Client: What surface of the target does the binder cover?

Consultant: The target is a GNAT family acetyltransferase from Rhodospirillales. The binder, a 67-residue minibinder, lays its second and third helices across a largely hydrophobic helical stretch and the neighbouring strands and loops, which carry several charges. Every structure here, and every gain, loss or unchanged result, is a computational estimate rather than a measurement.

Client: These are the sequences.

Target: MNRSAETLPRLRIEPLGPEHVTAGFDAGMPLVNAYLADALALQAVHLGRAFVAVESGDARVRGFYTLHGHRIDGWRTGAAAKLRPDAAAGAIRIAGFGVDRRYRGRGIGTLLFADALRRAKRVSSEVGVQAVVLDATDGRAEAFYRGYGFSPVGPPEVAPPGRLWLRIADVP

Starting binder: SAKEALKEKLKNMGNPTEEEIVEVYEEMKKEALDKAEAEGGTEEAIVEALHEIEEFLEYLNDFLLMQ

Predicted starting complex, target first:
Amino acid sequence: MNRSAETLPRLRIEPLGPEHVTAGFDAGMPLVNAYLADALALQAVHLGRAFVAVESGDARVRGFYTLHGHRIDGWRTGAAAKLRPDAAAGAIRIAGFGVDRRYRGRGIGTLLFADALRRAKRVSSEVGVQAVVLDATDGRAEAFYRGYGFSPVGPPEVAPPGRLWLRIADVP
Amino acid sequence: SAKEALKEKLKNMGNPTEEEIVEVYEEMKKEALDKAEAEGGTEEAIVEALHEIEEFLEYLNDFLLMQ
């Protein structure tokens, strides 16, 4: 039975603006919290774009992600890199990604991530990027991302161990 | 450079917690913004400070992954 249409405000994912309430946001990860706290200032100078989950009539940010242009250097290493000297790839990085602890367990993270992938694919039709890149900070995050087909960018010699990527062509 | 100063601070902390890392971030952010104010608070100086701040966030993310 679908009860969301009867009683609950609709969750929306929209660009971060000055009207949104970011004070008190706590994803349980201090660096993730910092990405949101500074996102508005950074995006004013085109250093990333933040997108936030809010409910109608409530400007409080319940979850967010940020998108950034990114370059993957050396992701094709060894013999493959020598055969394809163009080892760098243009990418879209999801840098900040979090749901406020008070709103966990409601599917908000899944909705945000699906929106991020859909937006990355839309951007790729305009500016020619090859992949989405992100970082898994623990095993639970890694399992979540690997479920979407993300895999390590490269061996530890060329990328931090939690850095994962997914080709734009493989975005659902 | 500001990125090298950040590397030096982290190197001297051993194995800092994420909260301690964010405290360093806030300190470096304040220093970058104070420098922009000292340079007259021009749009160019502020944009430079914001570039440094973004680099701090990116570097700290990499640092956490390597721990």

What does Glu54→Tyr do in the binder's third helix?

Consultant: It is predicted to boost binding. Glu54 touches only target Leu47, while tyrosine also reaches Leu42 and His68, hydrogen bonding to the histidine. Binder Glu58 gains a hydrogen bond to target Tyr35 too. A ring probably suits this leucine patch better than a carboxylate. This design becomes the current lead.

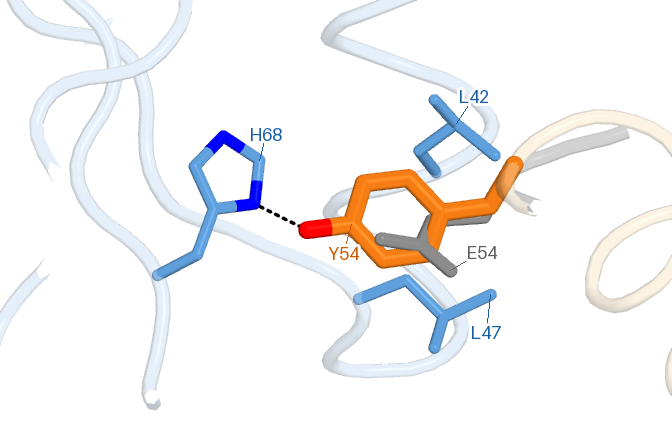
Glu54→Tyr beside target Leu42, Leu47 and His68, with the old side chain gray, the new one orange and target residues blue. Each close-up shows one of several predicted models, with close polar atoms joined by dashes; only those that persist from model to model count as bonds in the text.

Client: What about Asp62→Ala, further along that helix?

Consultant: Predicted affinity holds steady, so the lead stands. Asp62 forms a salt bridge with target Arg163 but sits near the negative Asp135. Alanine has no lasting contact, and losing both attraction and repulsion may cancel out.

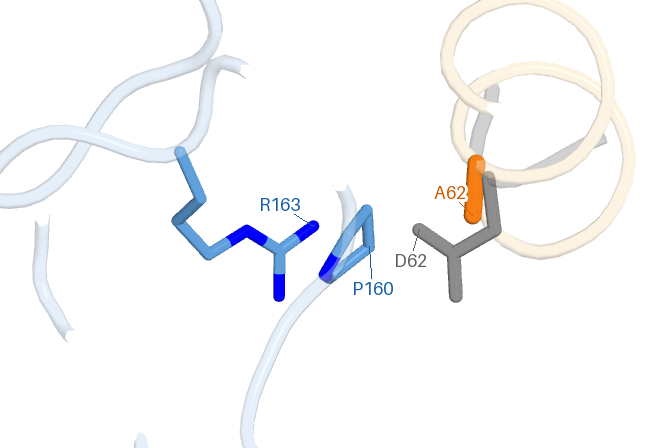
Asp62→Ala with target Pro160 and Arg163.

Client: And Leu65→Met, near the binder's C-terminus?

Consultant: Computed binding stays about level. Methionine keeps leucine's contact with target Asp135 and trades Pro160 for Thr137 and Gly162, apparently an even exchange. Leu65 stays.

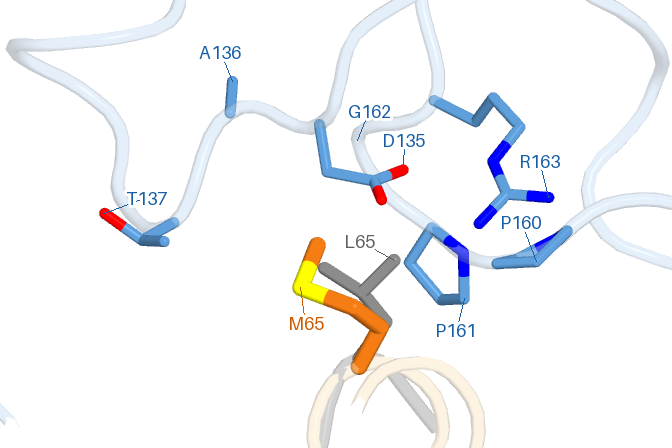
Leu65→Met with target Asp135, Thr137, Pro160 and Gly162.

Client: How does Leu60→Ala in the third helix fare?

Consultant: It is predicted to improve binding. Leu60 rests against target Leu31, which alanine only grazes, and binder Glu18 now packs against that leucine. Less bulk may let the helices settle better, though the contacts don't establish this. The current lead now carries Tyr54 and Ala60.

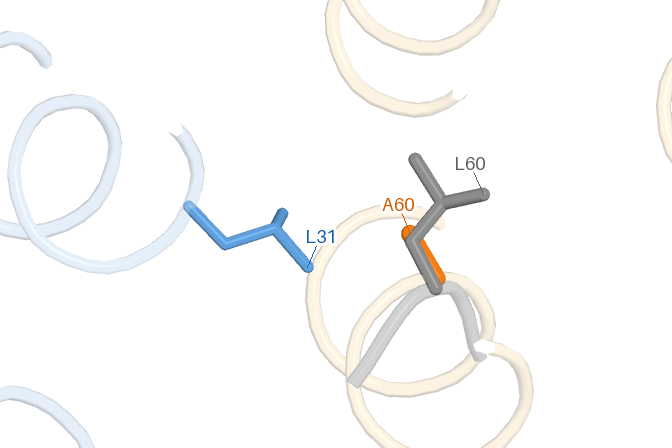
Leu60→Ala beside target Leu31.

Client: What happens with Asn61→Arg next door?

Consultant: Predicted affinity decreases, and Asn61 stays. Asparagine hydrogen bonds to target Asp135. Arginine instead lies against Asp135 and Leu31 and bonds to the Ala95 backbone, but brings its positive charge near target Arg93. Binder Leu64 also loses Leu31. Repulsion and crowding plausibly outweigh the new contacts.

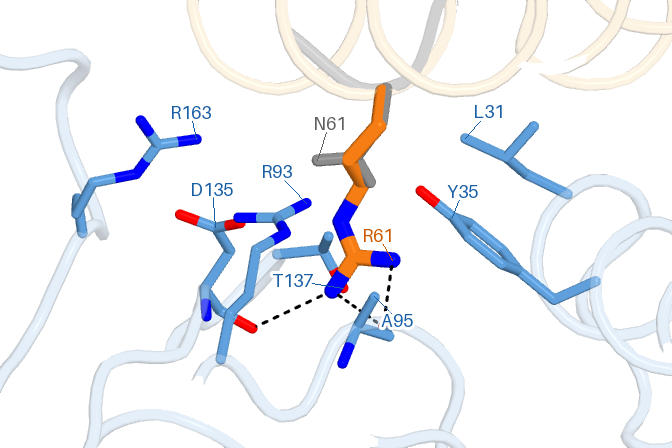
Asn61→Arg with target Leu31, Arg93, Ala95 and Asp135.

Client: And His51→Met, earlier in the helix?

Consultant: Computed binding is essentially unchanged, as is the lead. Histidine leans on target Leu47, whereas methionine hardly reaches it, suggesting that this contact contributes little.

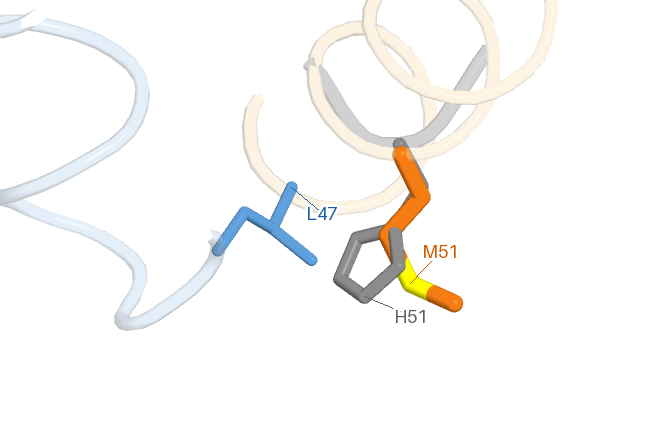
His51→Met beside target Leu47.

Client: What does Tyr25→His do in the second helix?

Consultant: It is predicted to impair binding severely, so Tyr25 stays. Tyrosine lies against target Ala34 and hydrogen bonds to Asp38. Histidine keeps a bond to Asp38 but loses Ala34, and the binder moves on the target. The shorter ring may satisfy that bond only from a poorer position.

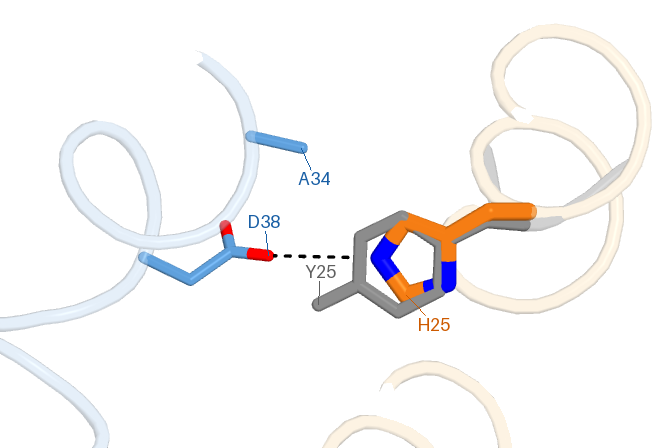
Tyr25→His with target Ala34 and Asp38.

Client: How about Leu64→Gln, late in the third helix?

Consultant: Predicted affinity is about the same, and the mutation is set aside. Glutamine contacts target Leu31 as leucine does, so a polar group seems acceptable here. Elsewhere, binder Asn61 gains contact with target Tyr35, and binder Tyr25 loses Ala34.

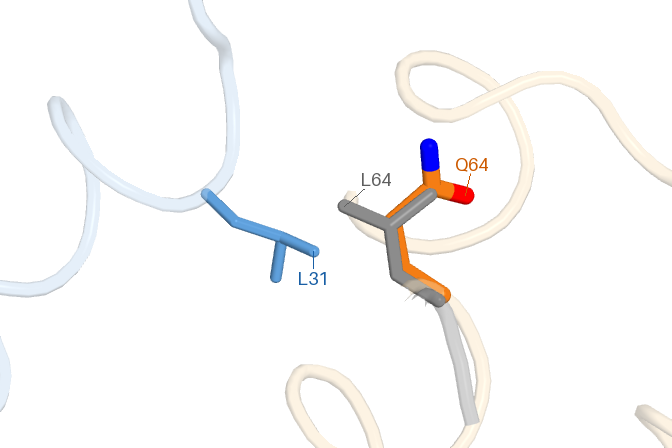
Leu64→Gln beside target Leu31.

Client: What if Tyr54→Glu restores the starting residue?

Consultant: Computed binding goes down. Glutamate keeps only target Leu47, giving up Leu42 and His68. Binder Glu58 also loses its bonds to target Tyr35 and Arg93, so the ring may support its neighbour as well as cover the patch. The lead keeps Tyr54.

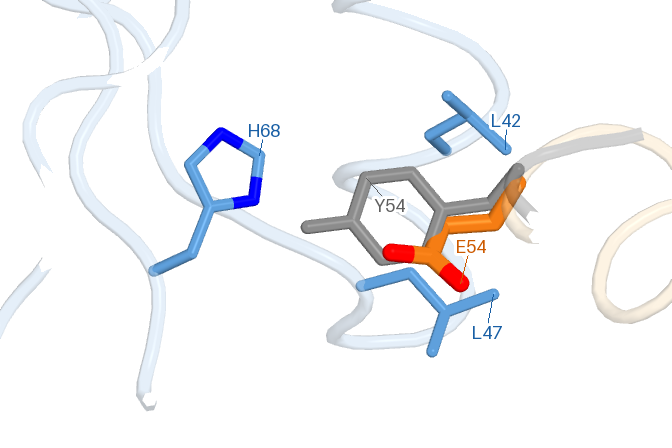
Tyr54→Glu with target Leu42, Leu47 and His68.

Client: And Ala60→Val?

Consultant: It is predicted to leave binding much as it is, so Ala60 remains. Both residues only skim target Leu31, and both are smaller than the original leucine. Binder Glu18 loses its packing against target Met29 and Leu31, so its extra Leu31 contact probably doesn't explain alanine's earlier gain.

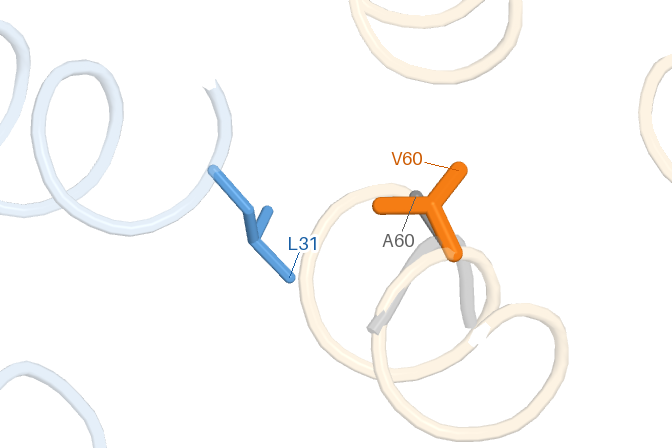
Ala60→Val beside target Leu31.

Client: What does Leu64→Arg give?

Consultant: Computed binding shows no real change, and Leu64 stays. Arginine also lies against target Leu31, presumably through its hydrocarbon stem. As with glutamine, binder Tyr25 loses target Ala34 at no evident cost.

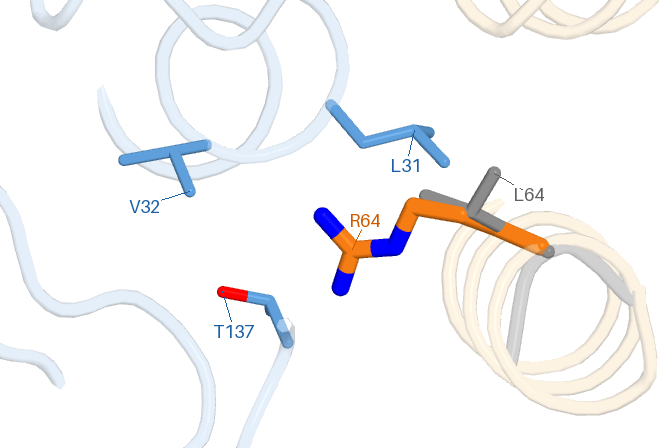
Leu64→Arg with target Leu31, Val32 and Thr137.

Client: How does the charge reversal Glu19→Lys fare in the second helix?

Consultant: Predicted affinity hardly moves. Either side chain merely brushes target Pro30, so the charge probably has little to act on. The lead is unchanged.

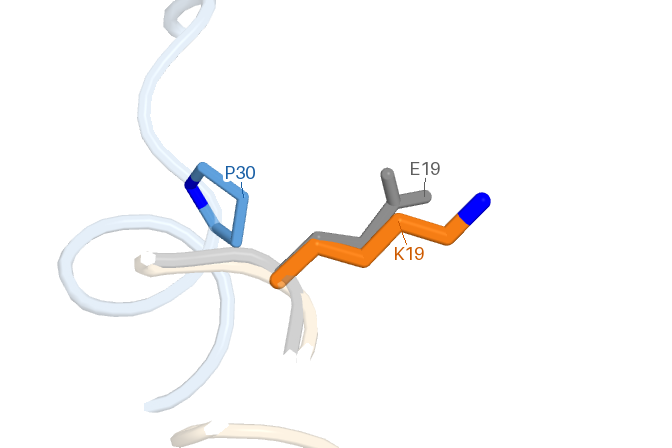
Glu19→Lys beside target Pro30.

Client: And Glu58→Trp, in the middle of the third helix?

Consultant: It is predicted to diminish binding sharply. Glutamate hydrogen bonds to target Tyr35 and forms a salt bridge with Arg93. Tryptophan contacts His68, Arg93 and Ala95 but makes neither bond, and its bulk seems a poor substitute for paired charges. Glu58 stays.

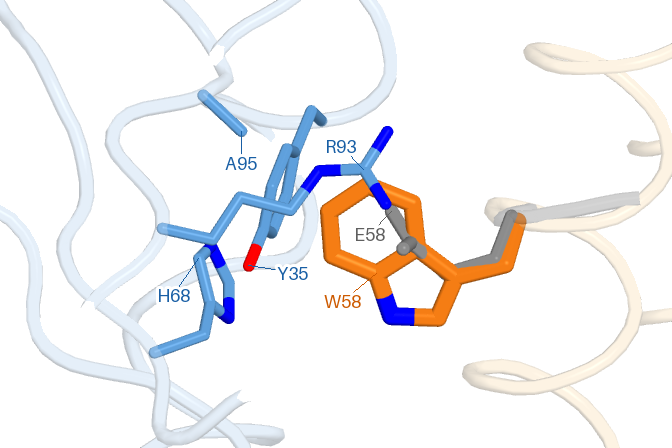
Glu58→Trp with target Tyr35, His68, Arg93 and Ala95.

Client: What about Tyr54→Phe?

Consultant: Computed binding is comparable, and the lead keeps tyrosine. Phenylalanine covers target Leu42, Leu47 and His68 without the hydrogen bond to His68. Taken with the glutamate result, that points to the ring as the useful part.

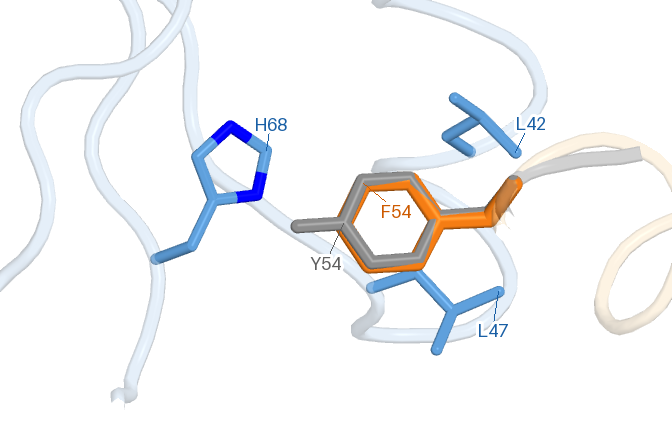
Tyr54→Phe with target Leu42, Leu47 and His68.

Client: And His51→Arg?

Consultant: Predicted affinity stays roughly where it is, so His51 remains. Like methionine, arginine gives up most of histidine's contact with target Leu47, again suggesting a tolerant position.

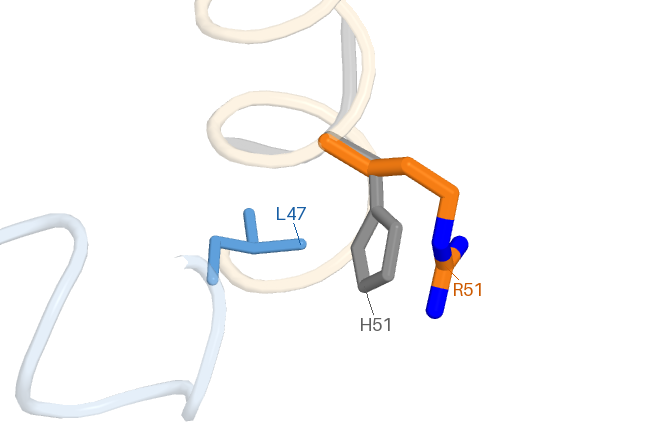
His51→Arg beside target Leu47.

Client: What does Tyr25→Ile do?

Consultant: Computed binding goes down, though less than with histidine. Isoleucine loses target Ala34 and Asp38 and finds no stable replacement, while binder Glu18 loses target Met29. Both substitutions suggest that this position needs tyrosine's reach together with its polar tip. Tyr25 stays.

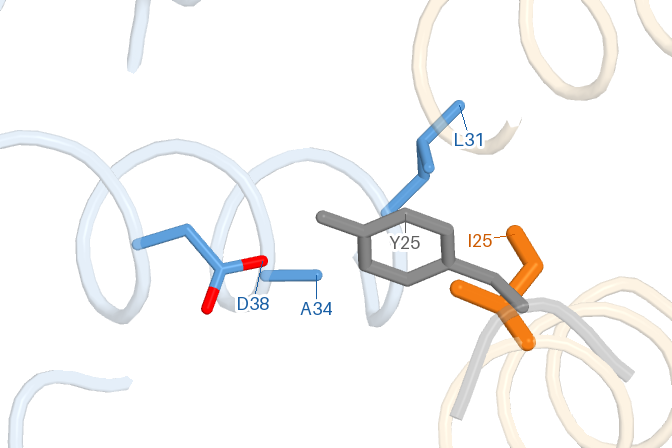
Tyr25→Ile with target Leu31, Ala34 and Asp38.

Client: How does Glu18→Phe fare, early in the second helix?

Consultant: Predicted affinity decreases steeply, and Glu18 stays. Glutamate fits against target Met29, Pro30 and Leu31 and hydrogen bonds to the Leu31 backbone. Phenylalanine retains only Met29. Despite the hydrophobic surroundings, this spot appears to need an acceptor for the backbone NH.

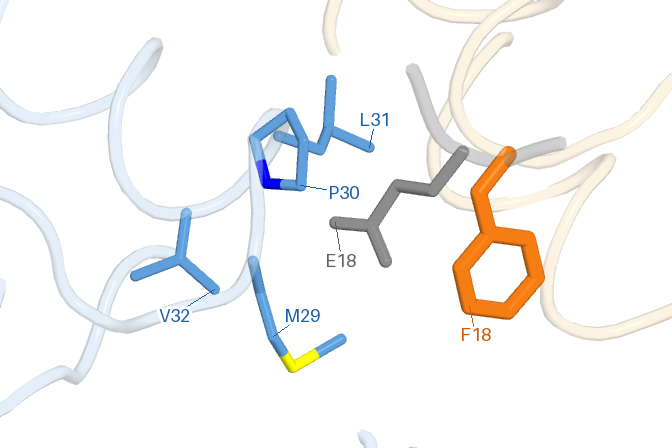
Glu18→Phe with target Met29, Pro30 and Leu31.

Client: Which design is best overall?

Consultant: The one carrying Glu54→Tyr and Leu60→Ala. Its computed binding is far above that of the starting design, and its interface is predicted with confidence.

Final binder: SAKEALKEKLKNMGNPTEEEIVEVYEEMKKEALDKAEAEGGTEEAIVEALHEIYEFLEYANDFLLMQ

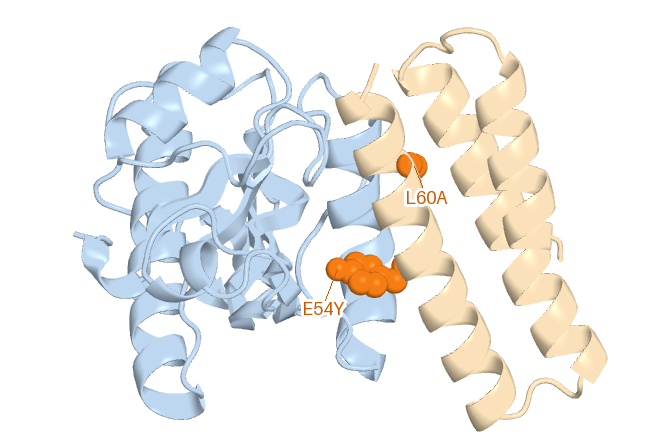
The final complex, with the target pale blue, the binder pale orange and the side chains that differ from the start as orange spheres.

Client: So what does this target want from a binder?

Consultant: The predictions favor an interface carried by binder positions 18, 25, 54 and 58. That means glutamate at 18 for the target's Leu31 backbone, tyrosine at 25 reaching Asp38, an aromatic ring at 54 over Leu42, Leu47 and His68, and glutamate at 58 for Tyr35 and Arg93. They also favor a small residue, alanine or valine, at 60 and asparagine at 61 facing target Asp135. Binder positions 19, 51, 62, 64 and 65 tolerate the substitutions tried.

The predictions argue against replacing Glu18 or Glu58 with aromatics, shortening Tyr25, putting glutamate at 54 or leucine at 60, and placing arginine at 61 near target Arg93.